# Nanobody design against an Arthrobacter Cro/C1-type HTH protein

The target is a Cro/C1-type HTH DNA-binding domain-containing protein from an unclassified Arthrobacter.

Target sequence: MNKEPAQADNSADVEIADRIMHAMIVKGVNLKALSAETDISYSTLRRSLHQTRDDRRSFSIQELCRIAGALNTPASTLLPDDMAVRSAA

Starting nanobody, numbered sequentially along the chain: EVQLVESGGGVVQPGGSLRLSCVASRIPVSLSVMAWYRQTPGNQRDWLATITSSGSLFYADSVKGRFTVSRDNAKNTVYLQMNSLRPEDTALYYCRDFLYDYWGQGTLVTVSS

Backbone model:
């Protein structure tokens, strides 16, 4: 049995933010519109999407569902493929 | 302060190839979500391709298999390789940095016999 990883790397949070921003690109939705539709504050969205900051914030499951709904896309499209399988519990 | 400069446009015959470049300043392209668009007169800009900071690639169905987006982090440049060009690919091509919502001035591609 393999030893579990010492720590989760934040690449999943980076990929989630990247996929959200890509979906916004495709749908023509800016941060102001996304904030209004999700009821997530503008500053929270900007901070959570900015992958270059040391204090970036992970999205909660509720936030991801609101974002997916606002972008009219399944929430699974915002997750890395292996994360969707790994989080099945 | 973020500047994006596209280049590599020109006139090419149908079936030809071009490589567009987008050189970024003040922001590392390796940390950004970069996209390519094109626009014809009287129409909205059409999304073509995205390269994410993690290196994931996405393409519009209309260009899948003919266009390839890539980047060179050392040159801080994003590329769009366009193959098998058709007259309907004639457009002004833009790159975009999503984080700061910056656009380049565009580079014109004309595909004609």
């Amino acid at each position: 049995m393999n030893k579990e990883p010492a720590q989760a790397d934040n690449s999943a949070d980076v990929e989630i933010a990247d996929r959200i921003m890509h979906a916004m690109i495709v749908k023509g939705v800016n941060l102001k519109a996304l904030s209004a539709e999700t009821d997530i504050s503008y500053s929270t969205l900007r901070r959570s999407l900015h992958q270059t900051r040391d204090d970036r914030r992970s999205f909660s499951i509720q936030e991801l569902c609101r974002i997916a709904g606002a972008l009219n896309t399944p929430a699974s499209t915002l997750l890395p493929d292996d994360m969707a399988v790994r989080s099945a519990a | 302060e973020v500047q994006l400069v596209e280049s590599g446009g020109g006139v090419v015959q149908p079936g030809g190839s071009l490589r567009l470049s987008c050189v970024a300043s003040r922001i590392p392209v390796s940390l950004s979500v970069m996209a390519w668009y094109r626009q014809t007169p009287g129409n909205q800009r059409d999304w073509l391709a995205t390269i994410t900071s993690s290196g994931s690639l996405f393409y519009a169905d209309s260009v899948k298999g003919r266009f390839t987006v890539s980047r060179d982090n050392a040159k801080n440049t994003v590329y769009l390789q366009m193959n098998s060009l058709r007259p309907e690919d004639t457009a002004l091509y833009y790159c975009r940095d999503f984080l700061y919502d910056y656009w380049g001035q565009g580079t014109l591609v004309t595909v004609s016999s």

All structures and binding outcomes here are computed predictions, not measurements.

## Round 1: S54→R

The binder's S54, in CDR2, hydrogen-bonds to target E15 and, through its backbone, to D18. With arginine there, predicted binding is about the same, and the starting sequence remains the working design. R54 lies against V14 and E15 and forms a salt bridge with E15, which may only compensate for the serine's lost hydrogen bonds.

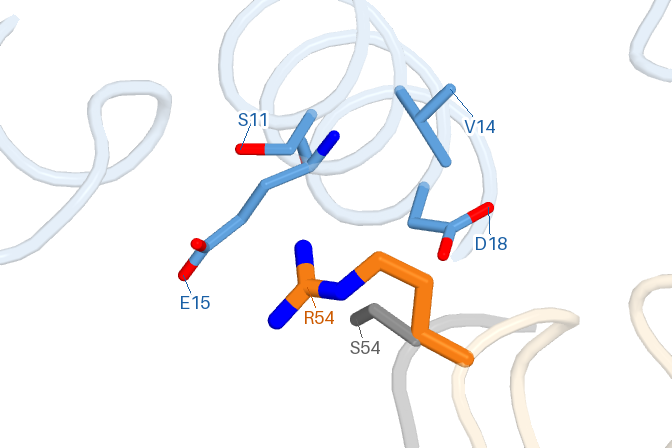
S54→R near target V14, E15 and D18, with the old side chain gray, the new one orange and target residues blue. Throughout, dashed lines are the polar contacts of just the one model drawn; the description keeps to bonds found in a majority of the models.

## Round 2: S54→I

The same serine, with its bonds to target E15 and D18, becomes isoleucine. The modelled interaction is essentially unchanged, so S54 stays. I54 keeps the backbone bond to D18 and touches V14 and E15. Since charged and hydrophobic replacements fare alike, the position appears tolerant.

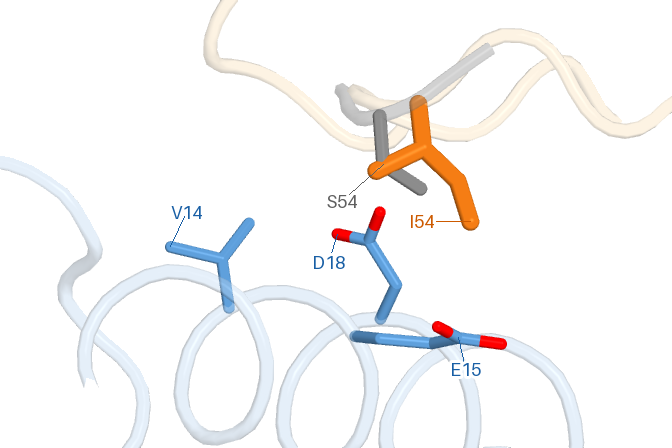
S54→I with target V14, E15 and D18.

## Round 3: Y100→R

Y100, in the binder's CDR3, has no consistent contact with the target. Arginine brings a predicted gain and enters the working design. R100 sits near target R46, a pairing of like charges that would normally be unfavorable, so its own contacts do not explain the result. Elsewhere, binder T52 gains a hydrogen bond to target D18, hinting at an indirect effect.

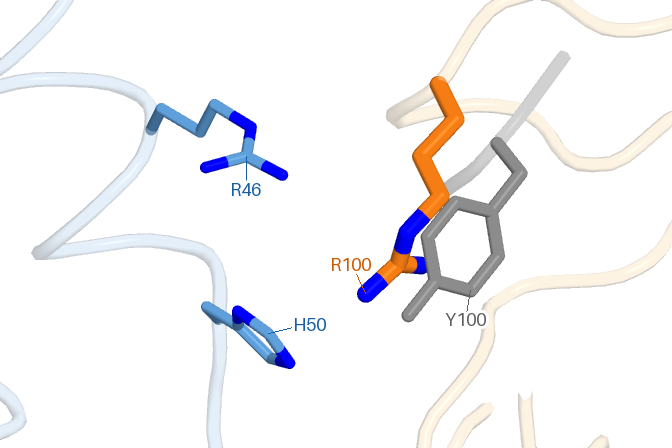
Y100→R with target R46 and H50.

## Round 4: V33→W

The binder's V33, in CDR1, rests against target M21. Tryptophan is predicted to destabilize the complex and is not kept. W33 reaches both D18 and M21, and binder L99 gains a backbone hydrogen bond to target Y42, but binder T52 loses its bond to D18. The large ring probably shifts the fit at CDR2's expense.

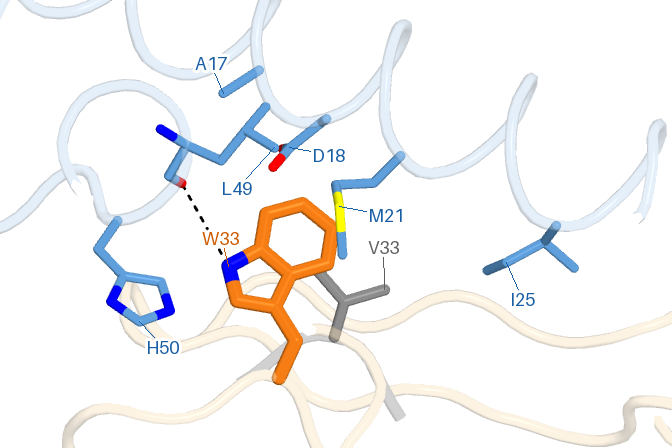
W33 replacing V33, near target D18, M21 and I25.

## Round 5: L31→R and F98→Y

Binder L31, in CDR1, touches the target's T52, while F98, in CDR3, nestles among target M21, M24 and I25. Predicted binding is weaker with the pair, and both are dropped. R31 only grazes target H50 and T52. Y98 keeps I25 and hydrogen-bonds to the backbone of V29, but loses both methionines. Giving up that hydrophobic packing is a plausible cost, though the two changes cannot be separated.

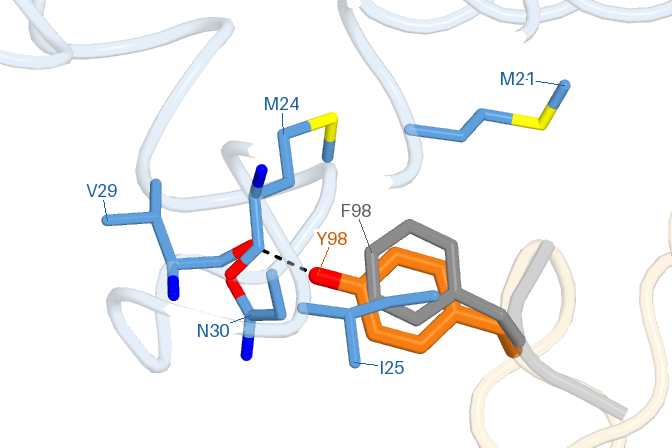
F98→Y with target M21, M24, I25 and V29.

## Round 6: V33→T

Binder V33, which contacts target M21, becomes threonine, a residue of similar shape with a hydroxyl in place of one methyl. The modelled interaction gets stronger, and T33 joins the working design. It still touches M21 and shows no new bond to the target, so the contacts leave the gain unexplained. A compact branched shape with some polarity may suit this spot.

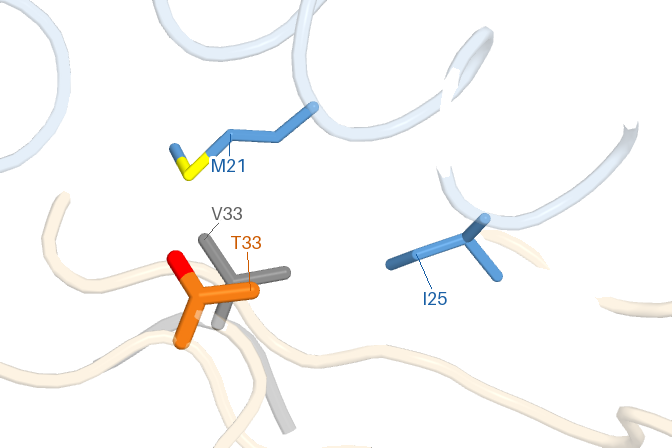
V33→T with target M21 and I25.

## Round 7: F58→L

F58, in the binder's CDR2, lies against target H22. Leucine gives a predicted loss, so F58 is retained. L58 still touches H22, but three other contacts disappear: binder W47 with H22, binder F98 with M21, and the hydrogen bond from binder S56 to D18. This substitution seems to unsettle the way neighboring residues sit on the target helix.

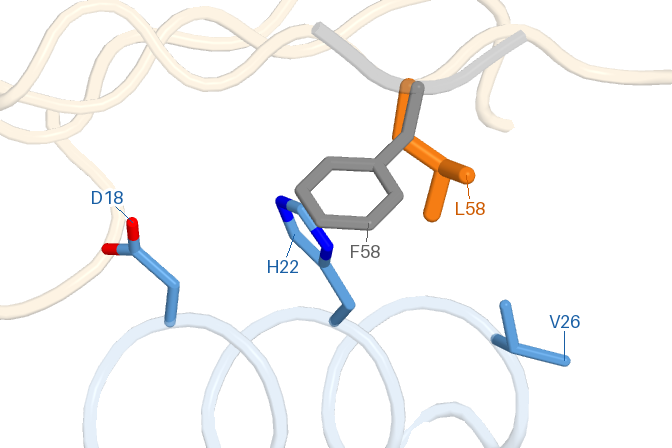
F58→L with target D18, H22 and V26.

## Round 8: L31→Y and L99→M

In the working design, binder L31 makes a backbone hydrogen bond to target H50, and L99, in CDR3, contacts M21, L49 and H50. Together the changes make no real difference to predicted binding, and neither is carried forward. Y31 merely brushes H50, while M99 keeps M21 and L49 and exchanges H50 for R46. Methionine can probably do leucine's hydrophobic job, although opposing effects could be cancelling.

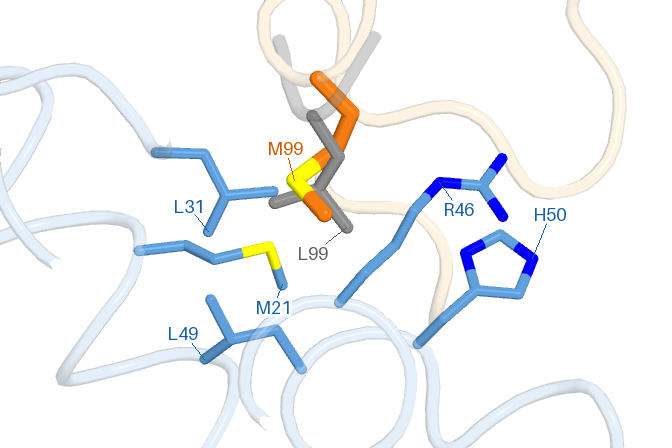
L99→M among target M21, L31, R46, L49 and H50.

## Round 9: T52→I

The binder's T52, in CDR2, both touches and hydrogen-bonds to target D18. Isoleucine causes a large predicted loss and is discarded. I52 contacts E15 and D18 but has no hydroxyl to offer, and binder S54 loses its bond to D18 as well. The likely problem is a hydrophobic group beside a carboxylate that has been deprived of polar partners.

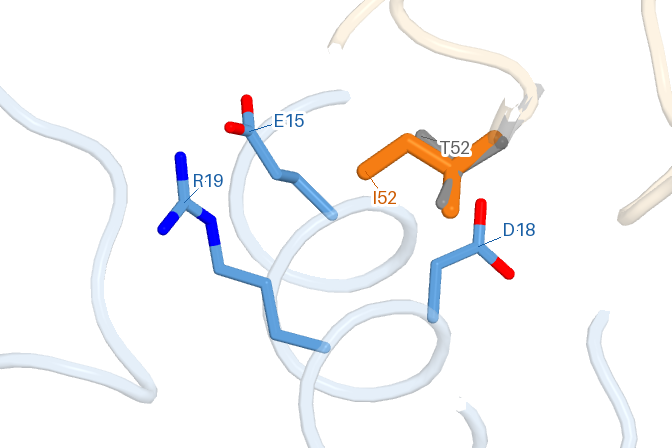
T52→I near target E15, D18 and R19, with the old binder superimposed on the new pose.

## Round 10: T50→P and F58→Y

In the binder's CDR2, T50 contacts target I25 and F58 contacts H22. The modelled interaction gets weaker, leaving the working design as it was. P50 and Y58 keep those same partners, but binder W47 loses touch with H22, as it does in round 7. Proline may strain the strand, or the added hydroxyl may alter the fit around H22; this round cannot tell which.

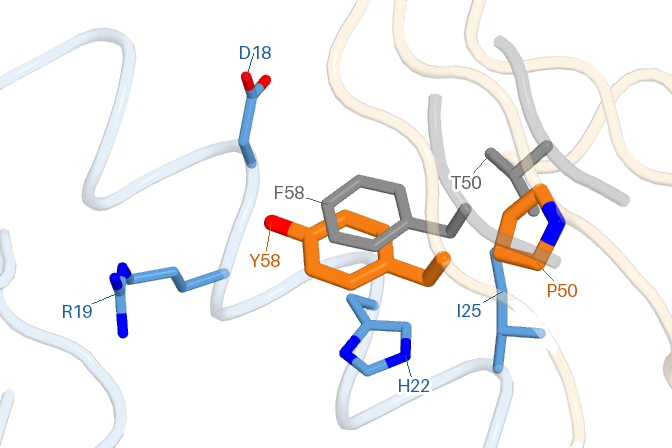
F58→Y and T50→P with target H22 and I25.

## Round 11: S54→K and R100→Y

Binder S54 now hydrogen-bonds to target D18, and R100 sits near target R46. Predicted binding is much weaker with these two changes, and neither is adopted. K54 touches V14 and E15 and bonds to D18 through its backbone. Y100 contacts R46 and hydrogen-bonds to H50. Binder S53 gains a bond to D18 while S56 loses one.

Position 54 tolerates other substitutions and the tyrosine undoes round 3, so suspicion falls on losing R100, though lysine may contribute. The added contacts at position 100 do not translate into a predicted gain for the pair.

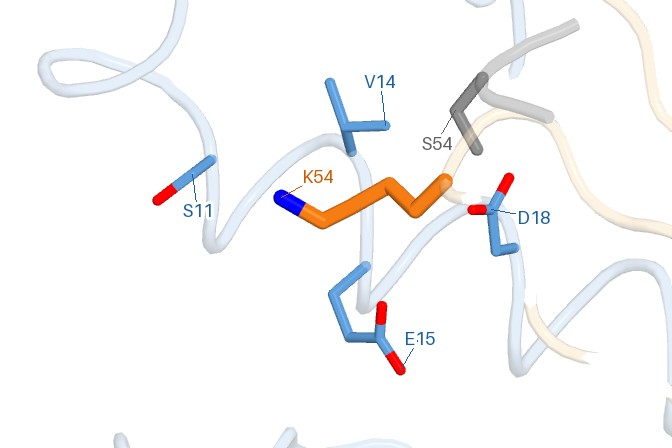
S54→K with target V14, E15 and D18.

## Round 12: T33→N

Binder T33 sits against target M21. Asparagine is predicted to destabilize the complex sharply, so threonine stays. N33 also touches M21, and the contacts alone do not account for the drop. Polarity by itself seems insufficient: asparagine lacks threonine's methyl and branching near the backbone, and its amide may fit poorly beside methionine.

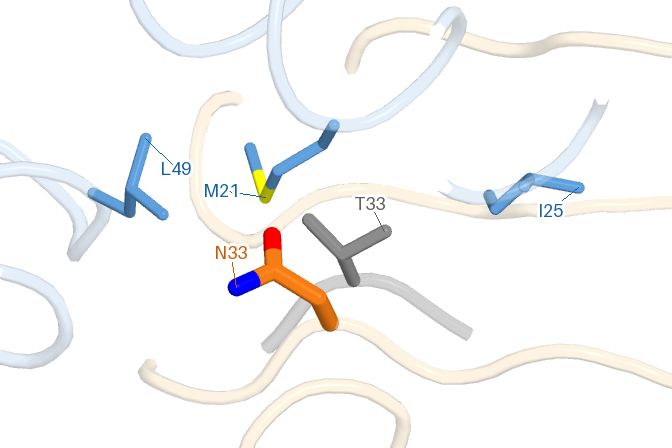
T33→N with target M21, I25 and L49.

## Round 13: S53→A and S56→T

In the binder's CDR2, S53 has no persistent target contact at this stage, while S56 hydrogen-bonds to target D18. The result is a predicted gain, and both changes pass into the working design. A53 likewise makes no lasting contact. T56 preserves the hydrogen bond and also presses against D18. Its extra methyl may make the fit snugger, but alanine could be helping the loop's shape, so the credit belongs to the pair.

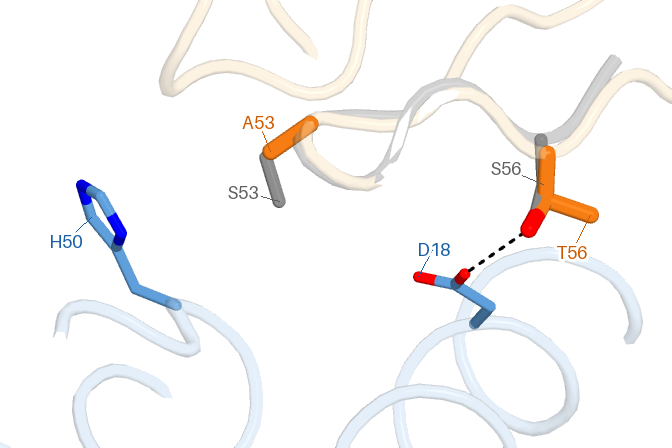
S56→T and S53→A with target D18 and H50.

## Round 14: T33→I

Binder T33, still against target M21, becomes isoleucine. The modelled interaction gets far weaker, and the change is set aside. I33 reaches I25 as well as M21, but binder L99 loses M21 and L49. The longer side chain probably crowds CDR3 out of place. Tryptophan, asparagine and isoleucine are all larger than valine or threonine, suggesting that room here is limited.

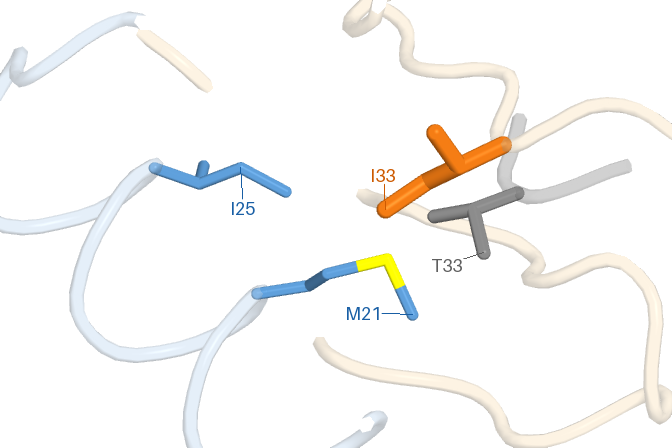
T33→I with target M21 and I25.

## Round 15: T56→N and F58→N

Binder T56 touches and hydrogen-bonds to target D18, and F58 lies against H22. With two asparagines, predicted binding holds roughly level, and the working design is unchanged. N56 bonds to both E15 and D18, N58 still touches H22, and binder L99 loses contact with the target's L31. The added polar bond may offset the missing ring. In this combination at least, position 58 need not be aromatic.

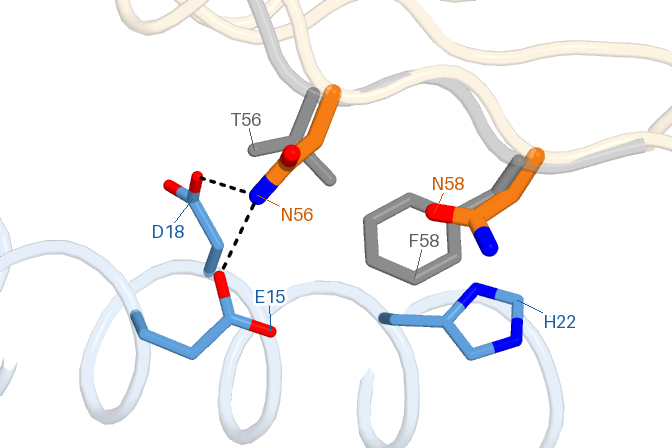
T56→N and F58→N with target E15, D18 and H22.

## Round 16: L31→I and F98→W

Binder L31 now makes only glancing contact with target H50, while F98 sits among M21, M24 and I25. A large predicted loss follows, and both changes are left behind. I31 touches the target's T52. W98 keeps all of phenylalanine's partners, but neighboring binder L99 loses M21 and L49. The bigger ring may be displacing it, though this round alone cannot assign the cause.

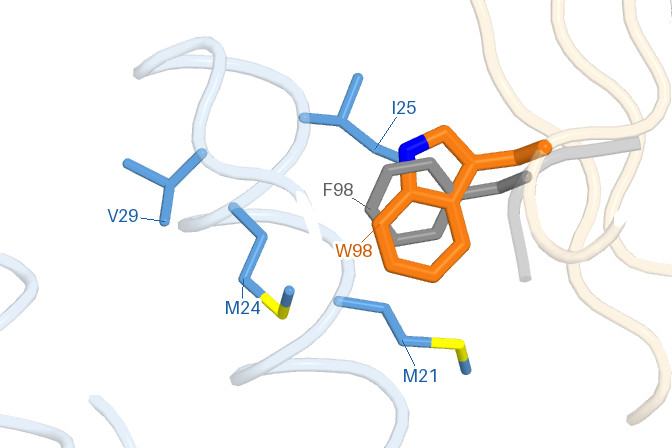
F98→W with target M21, M24, I25 and V29.

## Round 17: F98→W

Binder F98, in contact with target M21, M24 and I25, becomes tryptophan with no accompanying change. Predicted binding is again much weaker, so F98 stays. Tryptophan is therefore enough to produce a loss like that of round 16. W98 keeps the same partners, and this time no loss of L99 contacts appears, so that displacement cannot be the whole explanation. The site may simply fit phenylalanine's smaller, wholly nonpolar ring better.

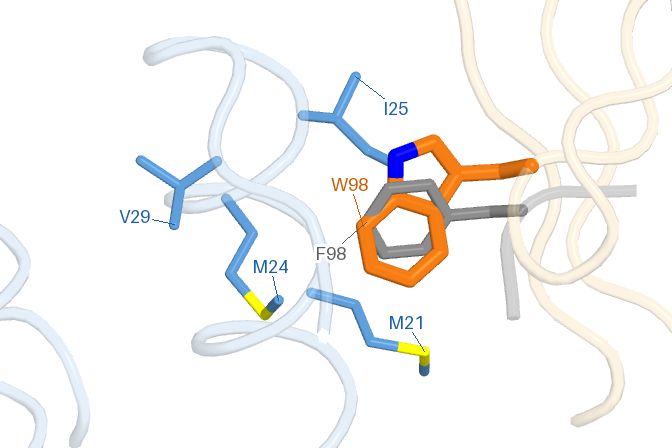
F98→W as a single change, with target M21, M24, I25 and V29.

## The final design

The best design overall comes from round 13 and carries V33→T, S53→A, S56→T and Y100→R. Its predicted binding is much stronger than that of the starting nanobody, and its interface is modelled with confidence.

Final sequence: EVQLVESGGGVVQPGGSLRLSCVASRIPVSLSTMAWYRQTPGNQRDWLATITASGTLFYADSVKGRFTVSRDNAKNTVYLQMNSLRPEDTALYYCRDFLRDYWGQGTLVTVSS

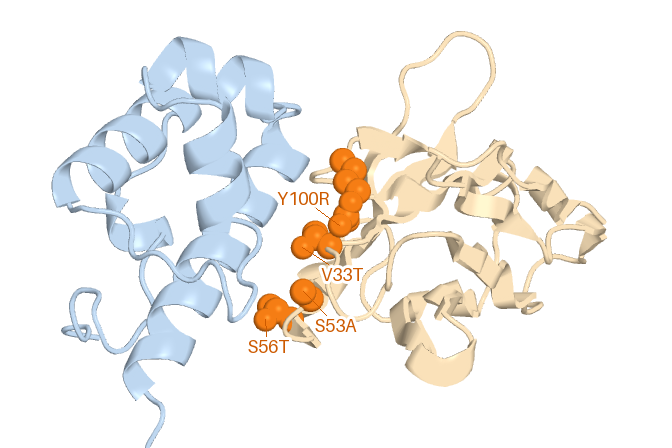
The final complex, with the target pale blue, the binder pale orange and side chains that differ from the start as orange spheres.

## What this target wants from a binder

The modelled interface centers on the target helix bearing D18, M21, H22, M24, I25 and V26. Around D18, the predictions favor small hydrogen-bond donors, supplied by binder T52, S54 and T56. Keep the hydroxyl at 52, where isoleucine is very costly. Position 54 is more forgiving, although reaching toward target V14 and E15 brings no predicted gain. Threonine at 56 is favored together with alanine at 53.

Over target M21, M24 and I25, the predictions favor closely fitting side chains. Binder position 98 does best with phenylalanine; avoid tryptophan, and treat tyrosine with caution. Position 33 prefers threonine to valine and disfavors asparagine, isoleucine and tryptophan. Position 99 suits an aliphatic residue such as leucine, which spans target M21, L31, L49 and H50.

Binder W47 covers target H22, I25 and V26, and T50 touches I25, but neither is varied alone. Beside H22, binder F58 is favored over leucine, while asparagine is tolerated in combination with N56. No pair involving binder position 31 gives a predicted gain. At position 100, arginine is favored over tyrosine despite the nearby target R46, for reasons that remain unclear.

Overall, the predictions favor modest changes that preserve the bonds to D18 and the fit around M21, and disfavor added bulk that wins a contact while dislodging a neighbor.